The binder covered a surface of a bacterial thioesterase where an exposed β-strand edge runs beside a helix, with loops at either end. In the starting design, the third strand of the 82-residue minibinder paired with that edge through backbone hydrogen bonds.

Target sequence: MEVRDHELDRFGVVNNAVYQNYLEHARHAFLAYREISLSKLLEGNYRPVVTRTELDYVLPLQSGDLFSVQVWLCRITRIKFHFFQQIQKVPLMQTTTRAQVIGTFLGPNNRPVIPDGMKSLLTLENSENA

Starting binder sequence: MPSLLLPDDAEAYITLDEGGTRYIAALVEPPDDPNRPLEIYMAVARSVEEALALLRRYFPDYDFEARRLDEGRYRVVARRRQ

No binder described here was made or assayed, and all structures and binding effects are predictions. Each round introduced mutations into the template, meaning the best binder up to that point.

## Round 1: Tyr41 and Tyr58

With methionine in place of Tyr41 and leucine in place of Tyr58, predicted affinity went down. Both tyrosines, one on the pairing strand and one on the first helix, had rested against target Leu66 and Val90. Met41 lost Leu66 and Leu58 only grazed Val90, suggesting that the rings covered this hydrophobic patch better.

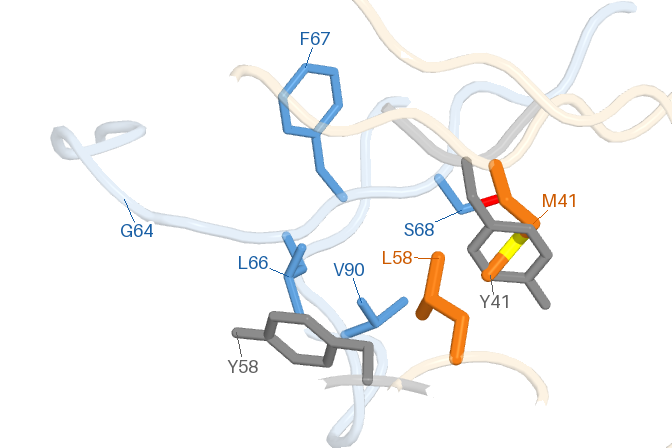
Met41 and Tyr58's replacement, leucine, near target Leu66, Ser68 and Val90, with old side chains gray, new ones orange and target residues blue. These views use one predicted model apiece and draw its polar contacts as dashes; only those that persist from model to model count as bonds in the text.

## Round 2: Met42 and Ala43

Isoleucine in place of both Met42 and Ala43 yielded a binder predicted to grip less firmly than the template. On the pairing strand, Ile43 gained packing against target Leu66, but Ile42 lost methionine's contacts with target His25 and Ala26. The shorter, branched side chain probably could not reach the helix.

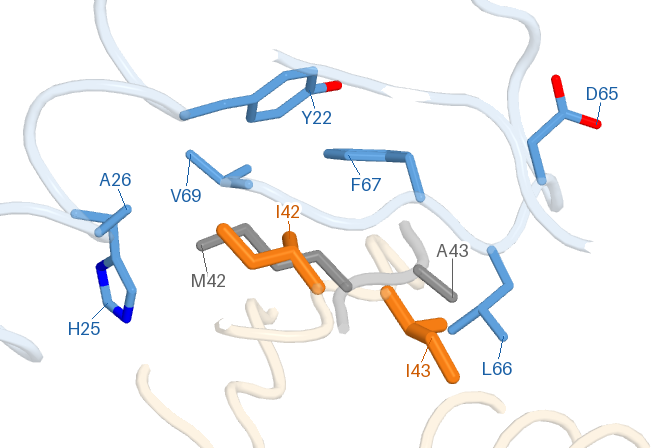
Isoleucine in place of Met42 and Ala43, near target His25, Ala26, Leu66 and Phe67.

## Round 3: Val44

The predicted effect of glutamate in place of Val44 was beneficial, and this variant became the template. Valine, on the pairing strand, had packed against target Tyr22 and Phe67, whereas glutamate only brushed target Tyr22 and Asp65. Binder Ala43 settled against target Leu66, but the contacts did not clearly explain the gain.

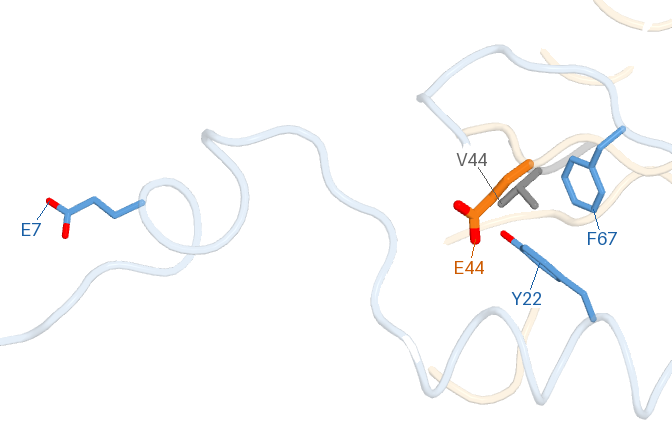
Glutamate in place of Val44, near target Glu7, Tyr22 and Phe67.

## Round 4: Ile24 and Leu38

With arginine in place of Ile24 and phenylalanine in place of Leu38, modelled binding improved, and both were carried forward alongside Glu44. On the second strand, isoleucine had scarcely reached target Tyr22; arginine lay against target Tyr22 and His25 and hydrogen-bonded to Asn21 and His25. On the pairing strand, Phe38 kept leucine's contacts with target Ala29, Phe30 and Tyr33 and added packing against Val71. Either the polar bonds or the fuller hydrophobic fit could have produced the gain.

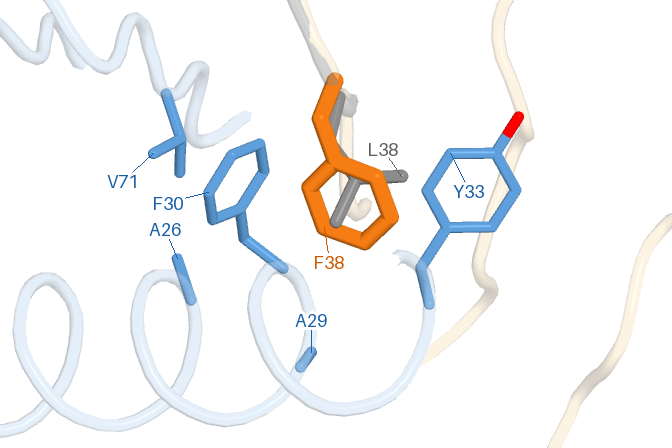
Phenylalanine in place of Leu38, near target Ala29, Phe30, Tyr33 and Val71.

## Round 5: Glu44

The binder with arginine in place of Glu44 was expected to bind far less avidly than the template, in which Glu44 now hydrogen-bonded to target Tyr22. Arginine kept that bond and added a salt bridge to target Glu7 and backbone bonds to Gly64 and Asp65. However, the binder shifted, separating its Arg24 from target Asn21 and its Tyr41 from target Leu66. These losses may have outweighed the local gains.

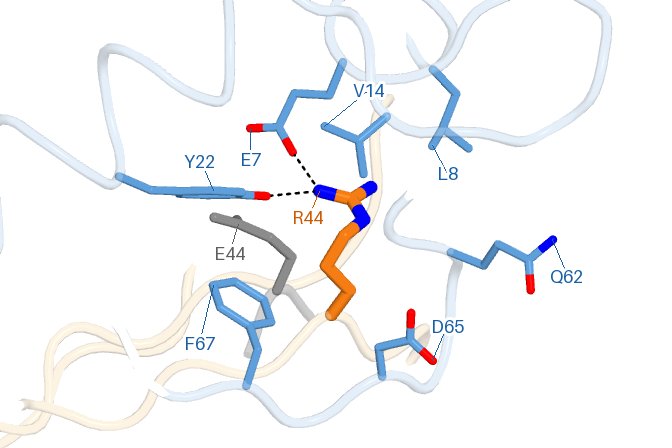
Arginine in place of Glu44, near target Glu7, Tyr22 and Asp65.

## Round 6: Arg22 and Tyr58

In silico, affinity with glutamate in place of both Arg22 and Tyr58 declined sharply relative to the template. Glu22 packed against target Arg4, which the loop arginine had only skimmed. Glu58 stayed against target Leu66 and Val90 but lost tyrosine's hydrogen bond to the target Gly64 backbone. Binder Tyr13 and Arg24 also lost their bonds to the target helix, so the damage appeared widespread.

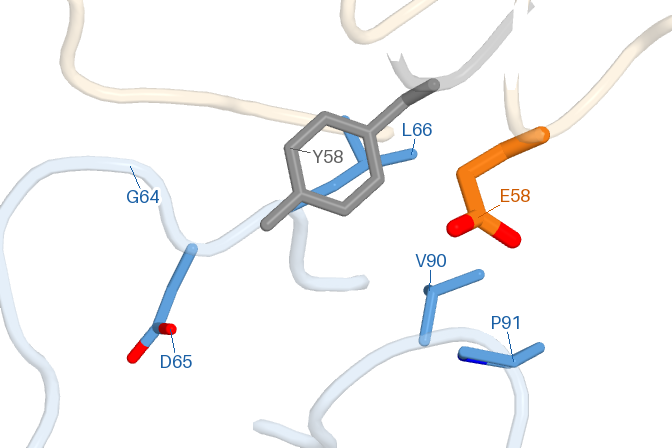
Glutamate in place of Tyr58, near target Gly64, Leu66 and Val90.

## Round 7: Glu11 and Tyr58

With valine in place of Glu11 and glutamate in place of Tyr58, computed affinity fell. Position 11, on the first strand, had no lasting target contact in either form. Glu58 again gave up the bond to target Gly64 and set a charge against a hydrophobic patch, making it the likelier cause, although it was not tested alone.

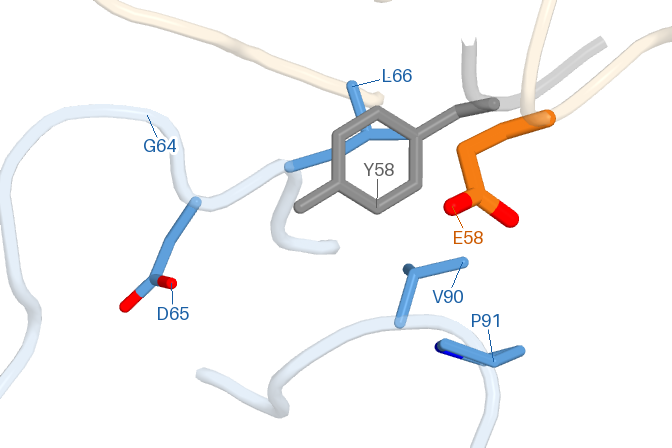
Glutamate in place of Tyr58, beside target Gly64, Leu66, Val90 and Pro91.

## Round 8: Glu39

Threonine in place of Glu39 gave a binder predicted to grip about as firmly as the template, which was retained. Glutamate had hydrogen-bonded from the pairing strand to target Ser68 and Gln70, which threonine hardly reached. Those bonds seemed to add little, perhaps because water can satisfy the same groups.

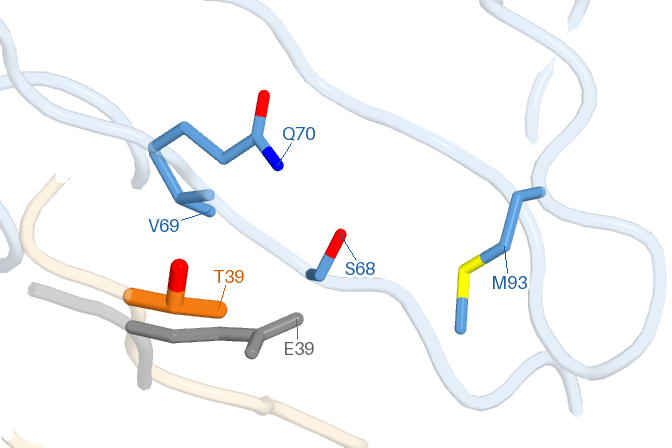
Threonine in place of Glu39, near target Ser68 and Gln70.

## Round 9: Ile40 and Tyr58

The computed effect of valine in place of Ile40 and glutamate in place of Tyr58 was strongly detrimental. Val40 kept its backbone pairing with target Val69 but no longer packed against it, and Glu58 lacked the bond to target Gly64. Binder Arg24 also let go of target Asn21, and binder Tyr41 of target Leu66, which may explain why the drop exceeded that in round 7.

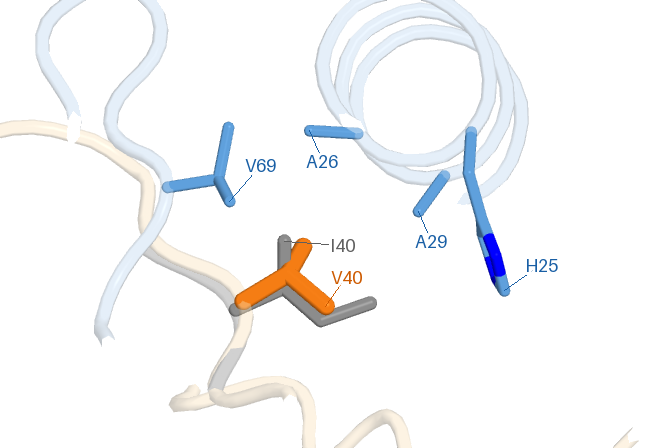
Valine in place of Ile40, near target Ala26 and Val69.

## Round 10: Phe38

With valine in place of Phe38, predicted binding suffered badly. Valine still met target Phe30 and Tyr33 but lost the packing against Ala29 and Val71, and binder Tyr13 and Glu44 lost their hydrogen bonds to the target helix. This hydrophobic site appeared to need a large side chain to span helix and strand.

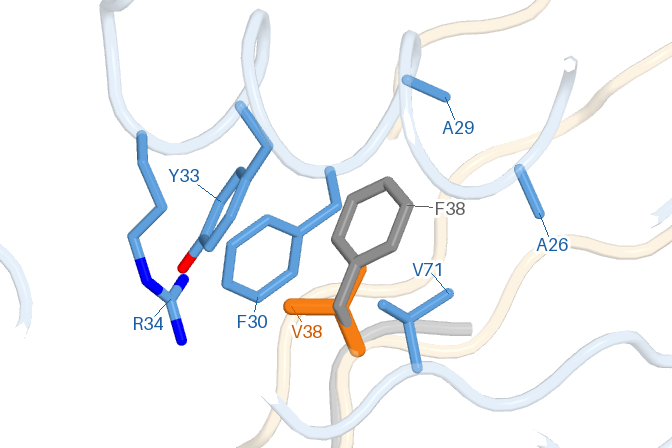
Valine in place of Phe38, near target Ala29, Phe30, Tyr33 and Val71.

## Round 11: Arg22 and Leu54

The binder with glutamate in place of Arg22 and isoleucine in place of Leu54 was expected to bind much less avidly than the template. Position 22 remained marginal, Ile54 on the first helix eased away from target Gly64, and hydrogen bonds from binder Tyr13 to target His25 and binder Arg24 to target Asn21 disappeared. Repulsion between Glu22 and the acidic target residues Asp5 and Glu7 may have contributed.

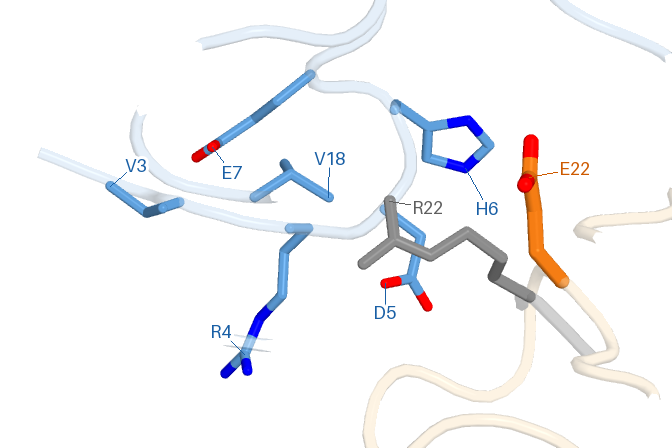
Glutamate in place of Arg22, near target Asp5, His6 and Glu7.

## Round 12: Ala26

In silico, affinity with serine in place of the binder's Ala26 was on par with the template, and the mutation was not kept. Both side chains only grazed target His25 from the second strand. Binder Tyr13 lost its bond to that histidine at no evident cost.

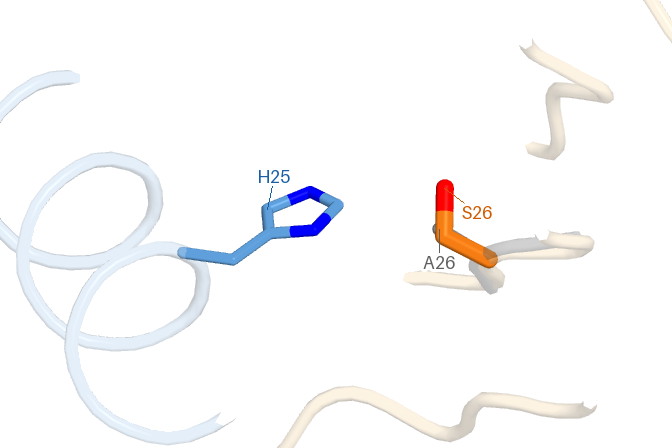
Serine in place of binder Ala26, near target His25.

## Round 13: Ile40 and Leu54

With valine in place of Ile40 and isoleucine in place of Leu54, predicted affinity held steady, and the template stood. Val40 again lost side-chain contact with target Val69, while Ile54 packed against target Gly64 as leucine had. Tolerance of this pair suggested that the accompanying glutamates were the main liabilities in rounds 9 and 11.

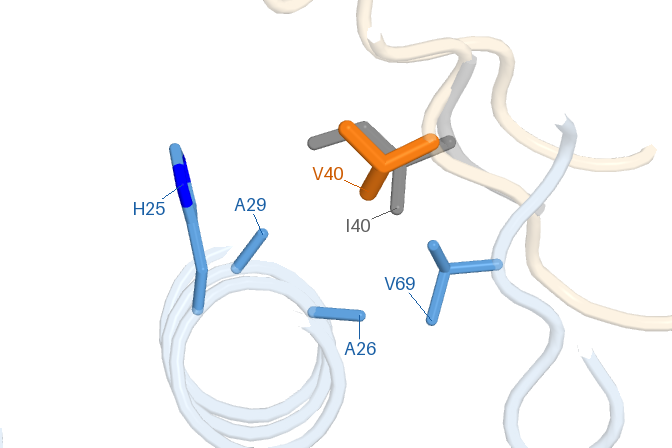
Valine in place of Ile40, beside target His25, Ala26, Ala29 and Val69.

## Round 14: Met42 and Glu44

Leucine in place of Met42 and alanine in place of Glu44 produced a binder modelled to grip far less firmly than the template. Leu42, like isoleucine earlier, lost target His25 and Ala26. Ala44 gained a backbone bond to target Gly64 but gave up Tyr22. Both mutations thus loosened contact with the target helix, and their shares could not be separated.

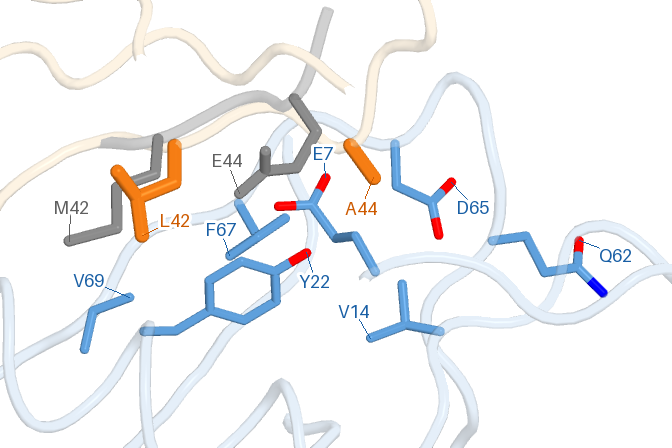
Leucine in place of Met42 and alanine in place of Glu44, near target Tyr22, Phe67 and Val69.

## Round 15: Gly19

Essentially no effect on affinity was expected from tyrosine in place of Gly19, and it was not adopted. The loop glycine had made no persistent target contact, and the ring merely brushed target Arg4, probably burying too little surface to matter.

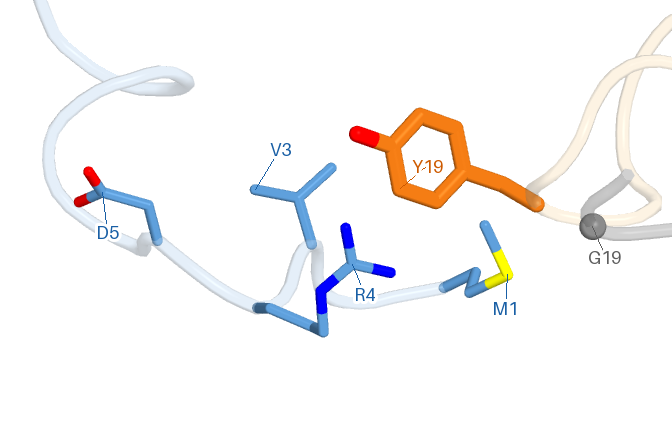
Tyrosine in place of Gly19, near target Val3, Arg4 and Asp5.

## Round 16: Met1 and Arg22

With phenylalanine in place of the binder's Met1 and leucine in place of Arg22, modelled binding suffered. Phe1 lay against target Pro91 as methionine had, while Leu22 lost arginine's faint contacts with target Val3, Arg4 and His6. These small changes explained little, though removing a positive charge near target Asp5 and Glu7 may have mattered.

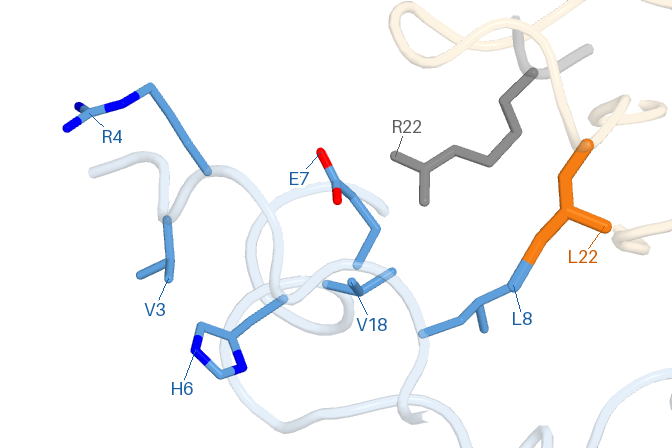
Leucine in place of Arg22, near target Val3, Arg4, His6 and Glu7.

## Round 17: Arg24

The binder with histidine in place of Arg24 was predicted to bind far less avidly than the template. Histidine lost the hydrogen bonds to target Asn21 and His25 and kept only a glancing contact with Tyr22. This single mutation supported a major role for arginine, probably through its reach and its hydrogen-bond donors.

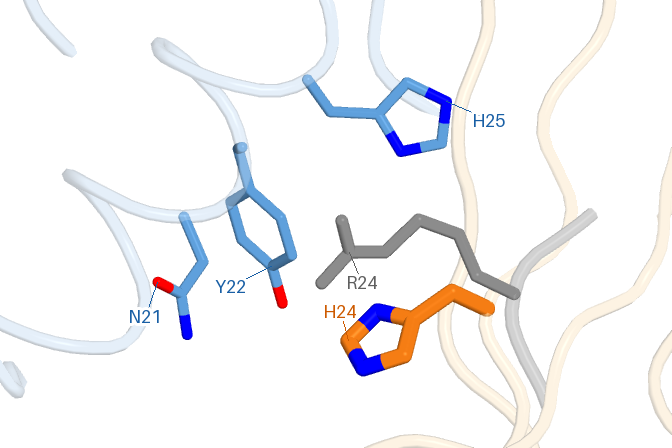
Histidine in place of Arg24, near target Asn21, Tyr22 and His25.

## The best design and the target's preferences

The best design came from round 4, with arginine in place of Ile24, phenylalanine in place of Leu38 and glutamate in place of Val44. It was predicted to bind far better than the starting design, and its interface was modelled with confidence.

Final binder sequence: MPSLLLPDDAEAYITLDEGGTRYRAALVEPPDDPNRPFEIYMAEARSVEEALALLRRYFPDYDFEARRLDEGRYRVVARRRQ

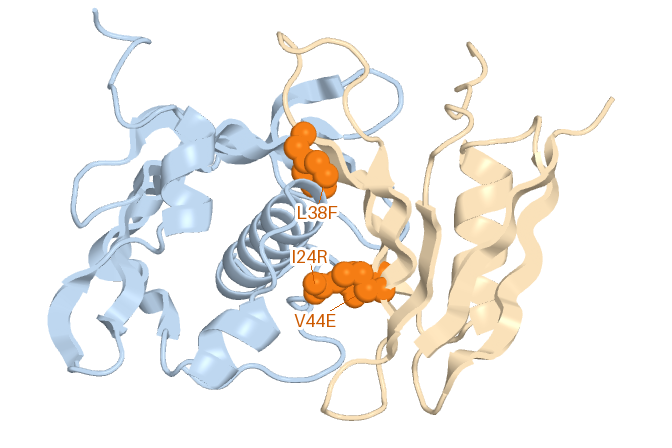
The final complex, with the target pale blue, the binder pale orange and the mutated side chains as orange spheres.

The predictions favored a binder strand paired with the target's edge through positions 38, 40 and 42, together with side chains that reached the target helix: a large hydrophobic ring at 38, flexible methionine at 42, glutamate at 44 and arginine at 24. Evidence from paired mutations also favored tyrosines at 41 and 58 over target Leu66 and Val90, and arginine at 22. Binder positions 19, 26, 39, 40 and 54 could tolerate change, without gain. The predictions argued against a small residue at 38, histidine at 24 and arginine at 44 and, less directly, against branched side chains at 42 and negative charge at 22 or 58.